# Fitting a minibinder to the helices of FliJ

A phenylalanine sits among tyrosines and leucines on the helices of FliJ, a flagellar protein from Burkholderiales. Its ring is the landmark of the site targeted here by an 83-residue minibinder.

The target sequence: MSTTLPLAMLIELAQNKTDEASRRLGQLQRAQIGAAEKLEMLIRYRQEYYDQLQSQMQDGLPSSSWRNFQHFIATLDSAIEQQRAVASQADSRLAHGRSDWQQNKRRLSSFDTLAERARQQQAQLANKREQRSSDEHAARQFRQRMLAAAE

The starting binder: SKKISPEYKKKIEEVTEALKKNDLKGAGSILIELIKLIIKDKKSSGNDDDNPVILKIFLNAVQNNDIDSETIKMMLKILIPLL

Computed backbone of the complex, before any changes:
């Protein structure tokens, strides 16, 4: 027959899983922030580059210069779309990590609640045993005094 | 604050000097070397989340197109934060 793991061991295991989930969540948060910052940077530089093109168009661009601007705008757009996918994936991983952390935290909390109830129940049983032992001792002393008085 | 590798800093300075001399082919060649070096270093560090895909996109653009000084300058601005 198998035996149930002690509640203290289950709490330790749940705490370890919660700590692991917390560390992963921190990593996922930093990754999401980094991915979002890179996306914003690429969009900002694309706008800066585009503004330079518009300024030079007022001065009459040669066709070869226009072709070079077109190619690099397309390059920036391609990089932006790749980074959007990276940022979207980072958002998704973060959401999953937060949900996983919450699940582990709830599990740990339920074990802590069970442990507190078990301690309270054992304290109540210990108080009852002490009261019975004290009552039994008093009852024995009373009987002994009654027997001695009968003589 | 991260410090830029002396090798990266040297290559950035070489690109900038080539631009001052209007040596676009030289600047482009050094920029290709810089991008390849960053890709190699990122792969070695195991930082898979960010790039090499974006860096390979930029590398392909520099290798397959005539690029002007404004494009090289913008690419340096983009690459420096990625270091």

Every structure and binding effect described here was computed, not measured.

At the start, the target's Phe72 was surrounded by Phe58 from the binder's third helix and Thr71, Met74 and Met75 from its fourth. Each trial was compared with the baseline, the best design up to that point.

## 1. Asp49, Asp50 and Val53

As I read the prediction, giving the binder leucine in place of Asp49, asparagine in place of Asp50 and threonine in place of Val53 was a large loss for binding. No reliable complex emerged. The loop aspartates had made little contact, while Val53 had rested against the target's Gln82. No single change could be blamed.

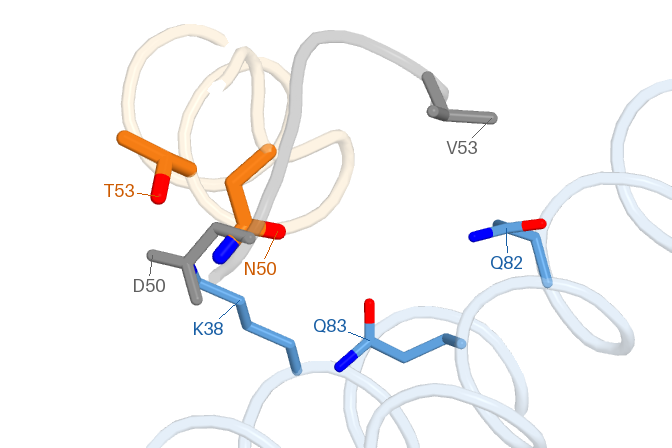
Asn50 and Thr53 overlaid on the earlier pose near target Lys38, Gln82 and Gln83, with old side chains gray, new ones orange and target residues blue. Each close-up shows one of several predicted models, with close polar atoms joined by dashes; the text counts only contacts that most of the models share.

## 2. Asp68

Proline in place of Asp68 left the binder likely on par with the baseline. The loop aspartate had grazed the target's Asn68. Proline settled against both Asn68 and neighboring Phe69, which the binder's Glu70 also reached. The extra contact brought no evident benefit, and the change was not kept.

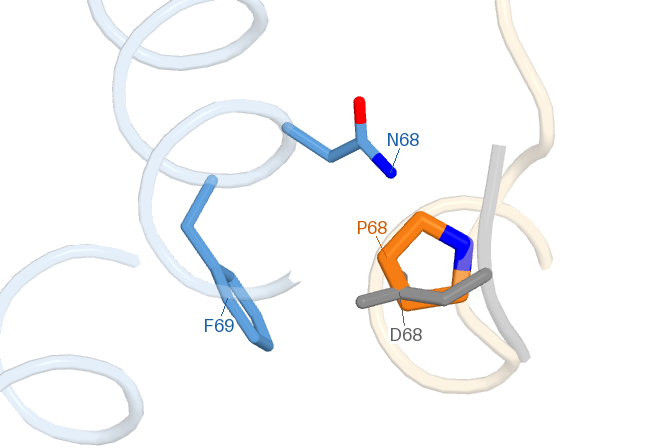
Proline in place of Asp68, with target Asn68 and Phe69.

## 3. Asp49, Ile54 and Asn65

With asparagine in place of Asp49, valine in place of Ile54 and histidine in place of Asn65, the binder's predicted affinity held. The shorter valine kept the target's Gln82 but lost Gln83, and histidine stayed against the target's His71. Binder Ile57 picked up target Gln82, and binder Phe58 reached target Leu42, perhaps compensating. The baseline stayed.

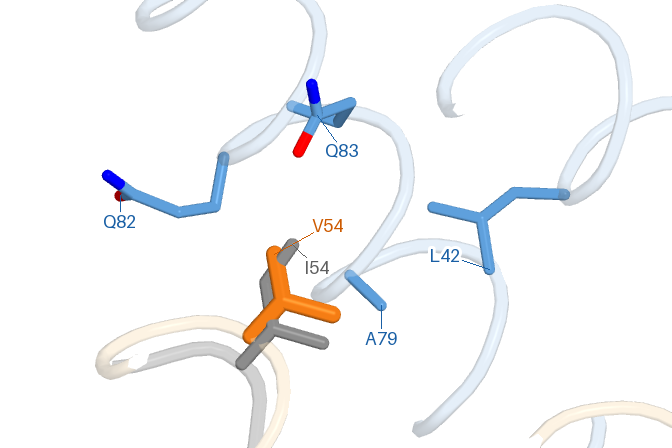
Valine in place of Ile54, with target Leu42, Ala79, Gln82 and Gln83.

## 4. Phe58

With methionine in place of the binder's Phe58, modelled binding was far worse than the baseline's. The ring had lain against the target's Phe72, Thr75, Leu76 and Ala79, and without it the binder could not be placed with confidence. Methionine is also hydrophobic, so this patch probably needs a broad, rigid shape too.

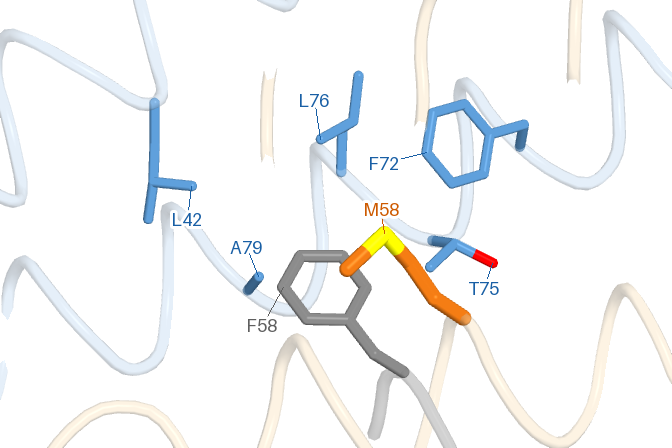
Methionine in place of Phe58, with target Leu42, Phe72, Thr75, Leu76 and Ala79.

## 5. Asp49

Predicted binding with glutamate in place of the binder's Asp49 held. The longer side chain kept the negative charge and lost a faint contact with the target's Val86, which apparently mattered little. The change was not carried forward.

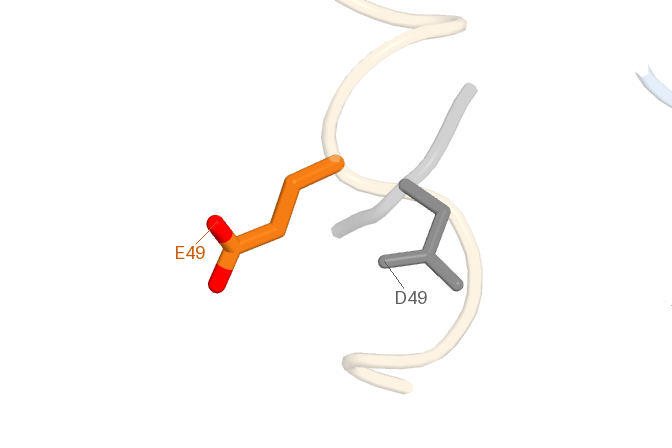
Glutamate in place of Asp49, with the old binder overlaid on the new pose and no target residue near enough to draw.

## 6. Ile57

To my eye, phenylalanine in place of the binder's Ile57 was a loss for predicted binding. Isoleucine had leaned on the target's Ser78, and the ring spread to Ala79 and Gln82 as well. Binder Ile54 traded target Gln82 for Leu42 and Ala79, while binder Ala61 lost target Thr75. The bulk may have unsettled the third helix.

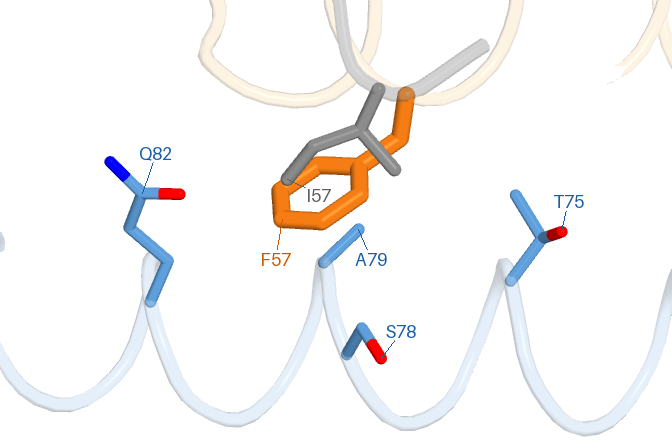
Phenylalanine in place of Ile57, with target Thr75, Ser78, Ala79 and Gln82.

## 7. Asp49, Asp50 and Ile54

Glycine in place of Asp49, asparagine in place of Asp50 and threonine in place of Ile54 gave a binder predicted to be looser than the baseline. Glycine made no lasting contact, and asparagine brushed the target's Lys38. Where isoleucine had pressed on target Gln82 and Gln83, threonine only skimmed Ala79 and Gln82. Lost packing is a plausible cause, though so is a floppier loop.

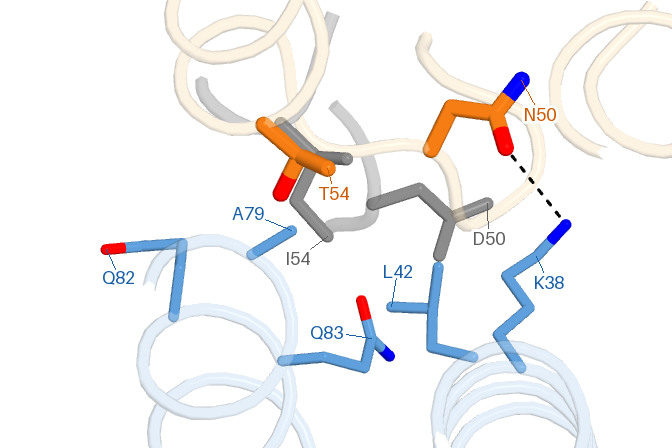
Thr54 and Asn50 in place of Ile54 and Asp50, with target Lys38, Leu42, Ala79, Gln82 and Gln83.

## 8. Met74

As a result of lysine in place of the binder's Met74, computed affinity fell sharply. Methionine had nestled among the target's Tyr45, Glu48, Tyr49 and Phe72, whereas the variant found no convincing fit. Burying a charge among aromatic rings probably cost more than nearby Glu48 could repay.

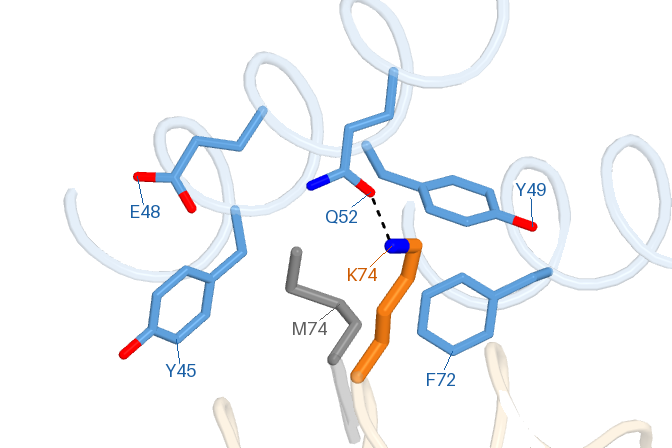
Lysine in place of Met74, with target Tyr45, Glu48, Tyr49, Gln52 and Phe72.

## 9. Asp49, Phe58 and Lys77

After the binder received arginine in place of Asp49, valine in place of Phe58 and serine in place of Lys77, expected binding was far worse than the baseline's. No dependable pose remained. The changes removed both the ring beside target Phe72 and the lysine that had lain on target Tyr45 and formed a salt bridge with Glu48. Trial 4 suggests that losing the ring could have been enough.

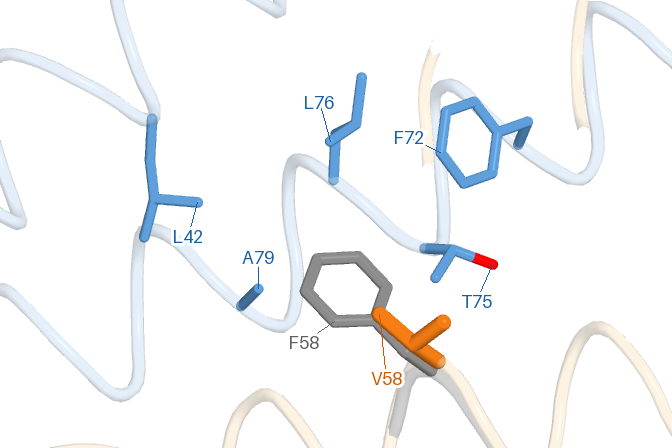
Valine in place of Phe58, overlaid on the earlier pose, with target Leu42, Phe72, Thr75, Leu76 and Ala79.

## 10. Asp50, Glu70 and Lys77

Modelled binding with glutamate in place of the binder's Asp50, leucine in place of Glu70 and tyrosine in place of Lys77 worsened greatly. The binder's position became uncertain. Its Asp50 had lacked a steady partner, and Glu70 had only grazed target Tyr49, Gln52 and Gln56. That makes Lys77's lost salt bridge a suspect, though it was never tested alone.

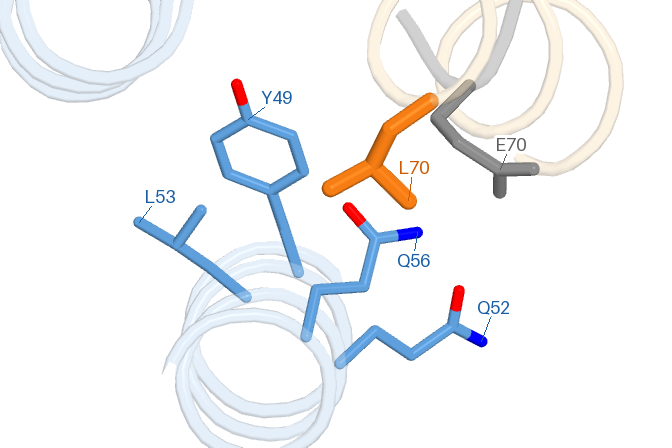
Leucine in place of Glu70, with target Tyr49, Gln52, Leu53 and Gln56.

## 11. Asp68

I read lysine in place of the binder's Asp68 as a non-event for predicted binding. A light touch on target Asn68 gave way to packing against Ser65. With aspartate, proline and lysine faring alike, this loop position seemed permissive. The starting design remained the baseline.

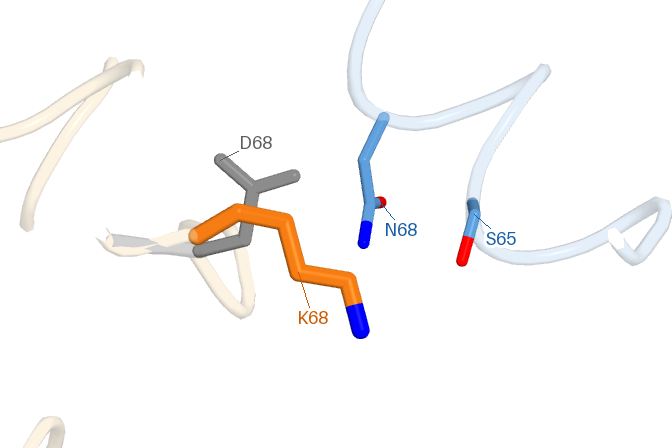
Lysine in place of Asp68, with target Ser65 and Asn68.

## 12. Asp49

Phenylalanine in place of Asp49 gave a binder predicted to be far looser than the baseline, with no trustworthy pose. The aspartate had hardly reached the target's Val86, so contacts do not explain this. Since glutamate and asparagine were tolerated, the loop may prefer a modest polar residue.

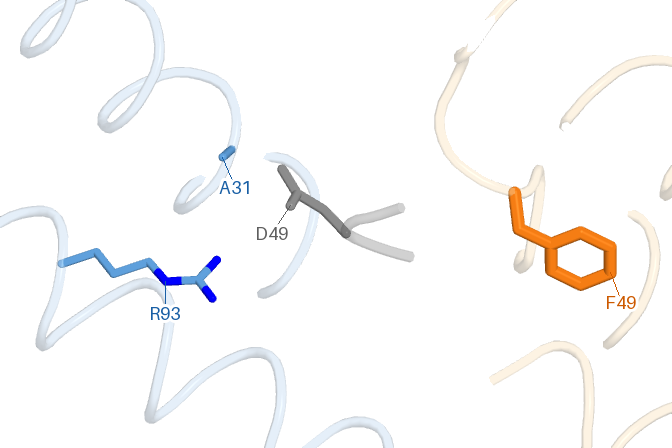
Phenylalanine in place of Asp49, overlaid on the earlier pose, with target Ala31 and Arg93.

## 13. Met74

With tyrosine in place of the binder's Met74, predicted affinity dropped steeply. Tyrosine kept the target's Glu48, Tyr49 and Phe72 and added a hydrogen bond to Gln52, but lost Tyr45. Farther away, binder Ile54 and Ile57 came off target Gln82 and Ser78, respectively. The ring may have been too large for both binder helices to stay seated.

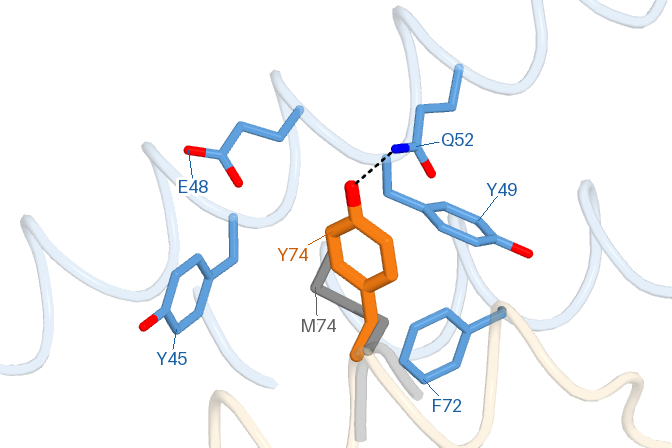
Tyrosine in place of Met74, with target Tyr45, Glu48, Tyr49, Gln52 and Phe72.

## 14. Ile57, Phe58 and Asp66

With histidines in place of the binder's Ile57 and Phe58, and asparagine in place of Asp66, computed binding was far worse than the baseline's. No credible complex was found. The aspartate had merely brushed target Asn68, so the likelier problem was putting polar rings where hydrophobic side chains had covered the target helix from Phe72 to Ala79.

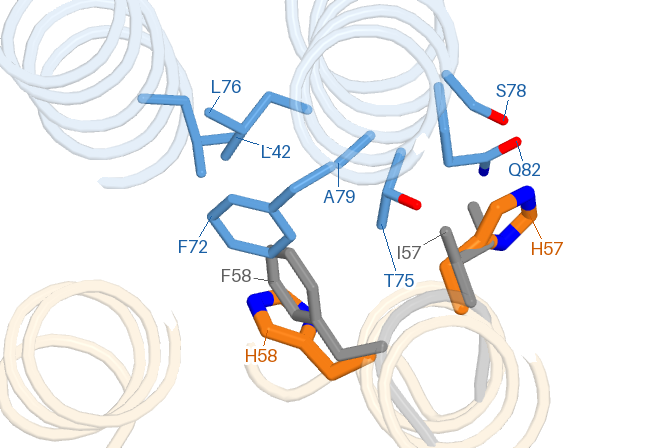
Histidines in place of Ile57 and Phe58, overlaid on the earlier pose, with target Leu42, Phe72, Thr75, Leu76, Ser78, Ala79 and Gln82.

## 15. Glu70

Predicted binding with proline in place of the binder's Glu70 improved. Glutamate had skimmed the target's Tyr49, Gln52 and Gln56, and proline kept only the touch on Tyr49, so added contact was not the reason. This position lies at the start of the fourth helix, where proline's restricted backbone often fits well and may have steadied the neighboring interface residues. This design became the baseline.

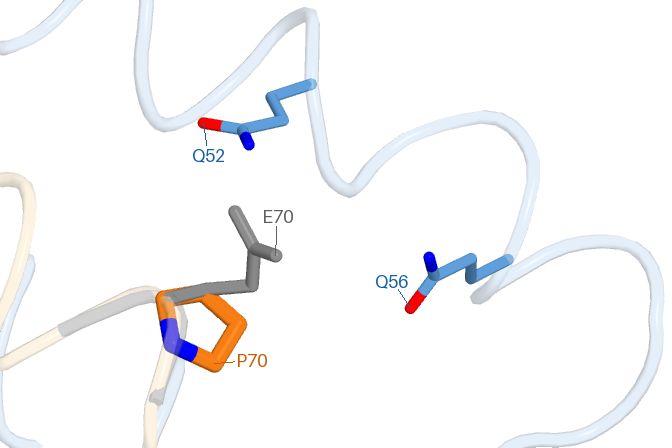
Proline in place of Glu70, with target Gln52 and Gln56.

## 16. Glu13, Asp41 and Pro81

As I see it, aspartate in place of the binder's Glu13, asparagine in place of Asp41 and glycine in place of Pro81 made for a predicted gain in binding. Positions 13 and 41, on the first and second helices, had no lasting target contact before or after. Proline had rested on the target's Met41. Glycine hardly reached it, but binder Leu82 now packed there.

Removing a proline late in the helix may have let that end settle, although the changes were not separated. All three were carried forward, even though binder Lys42 now sat near the like-charged target Lys38.

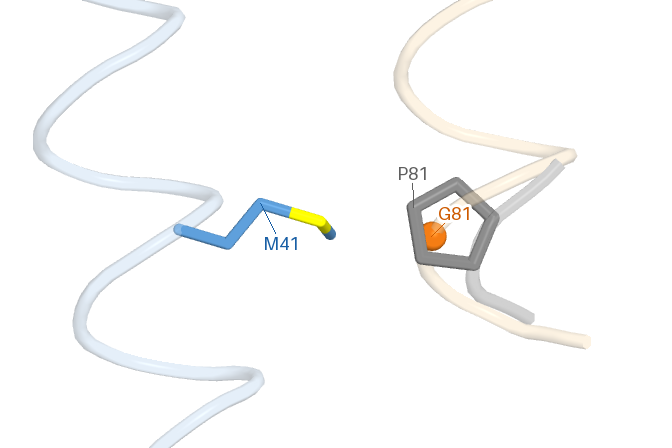
Glycine in place of Pro81, with target Met41.

## 17. Met74

Threonine in place of Met74 gave a binder predicted to be on par with the new baseline. It kept the target's Tyr49 and Phe72 but lost Tyr45 and Glu48. Meanwhile, binder Ile78 reached target Leu42, and binder Lys42 no longer sat close to target Lys38. A small neutral residue seemed acceptable where lysine and tyrosine had not been, albeit on a different baseline. Methionine stayed.

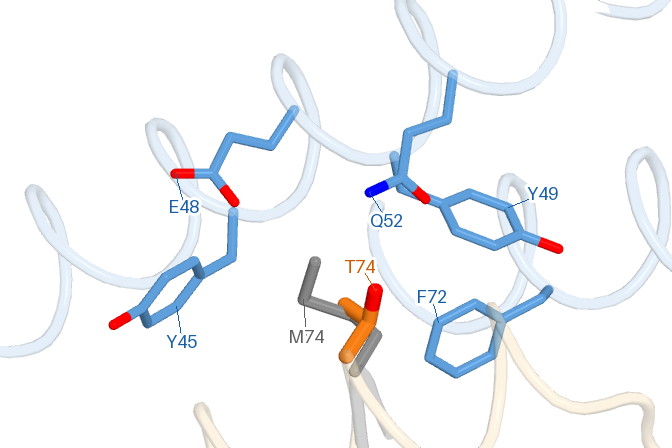
Threonine in place of Met74, with target Tyr45, Glu48, Tyr49, Gln52 and Phe72.

## The final design

The best design came from trial 16 and carried Asp13, Asn41, Pro70 and Gly81. It was predicted to bind far better than the start.

Its sequence: SKKISPEYKKKIDEVTEALKKNDLKGAGSILIELIKLIIKNKKSSGNDDDNPVILKIFLNAVQNNDIDSPTIKMMLKILIGLL

Its confidently modelled interface kept the original core. It also showed a salt bridge from binder Asp50 to target Lys38, a hydrogen bond from binder Asn65 to target His71, and a backbone hydrogen bond from binder Asp66 to target Asn68.

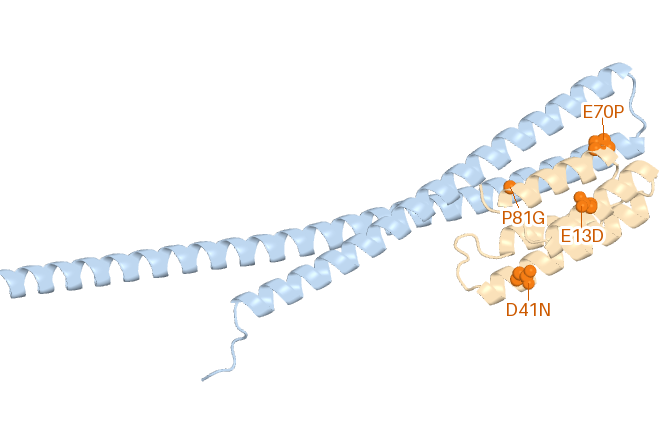
The final complex, with the target pale blue, the binder pale orange and side chains that differ from the start as orange spheres.

## What FliJ wants from a binder

The predictions favor a snug hydrophobic core around the target's Phe72. On the binder, that means phenylalanine at 58 and an uncharged residue of moderate size, methionine or threonine, at 74. Aliphatic side chains at binder positions 53, 54 and 57 suit the target stretch from Ser78 to Gln83. Binder Thr71 and Lys77 supply polar links to target Tyr49 and Glu48, though neither was tested alone.

At the binder's edges, the predictions favor proline at 70 and, less certainly, glycine at 81, while position 68 is forgiving. They argue against replacing Phe58, against lysine or tyrosine at 74, and against phenylalanine at 49 or 57, even where a larger ring would touch more of the target.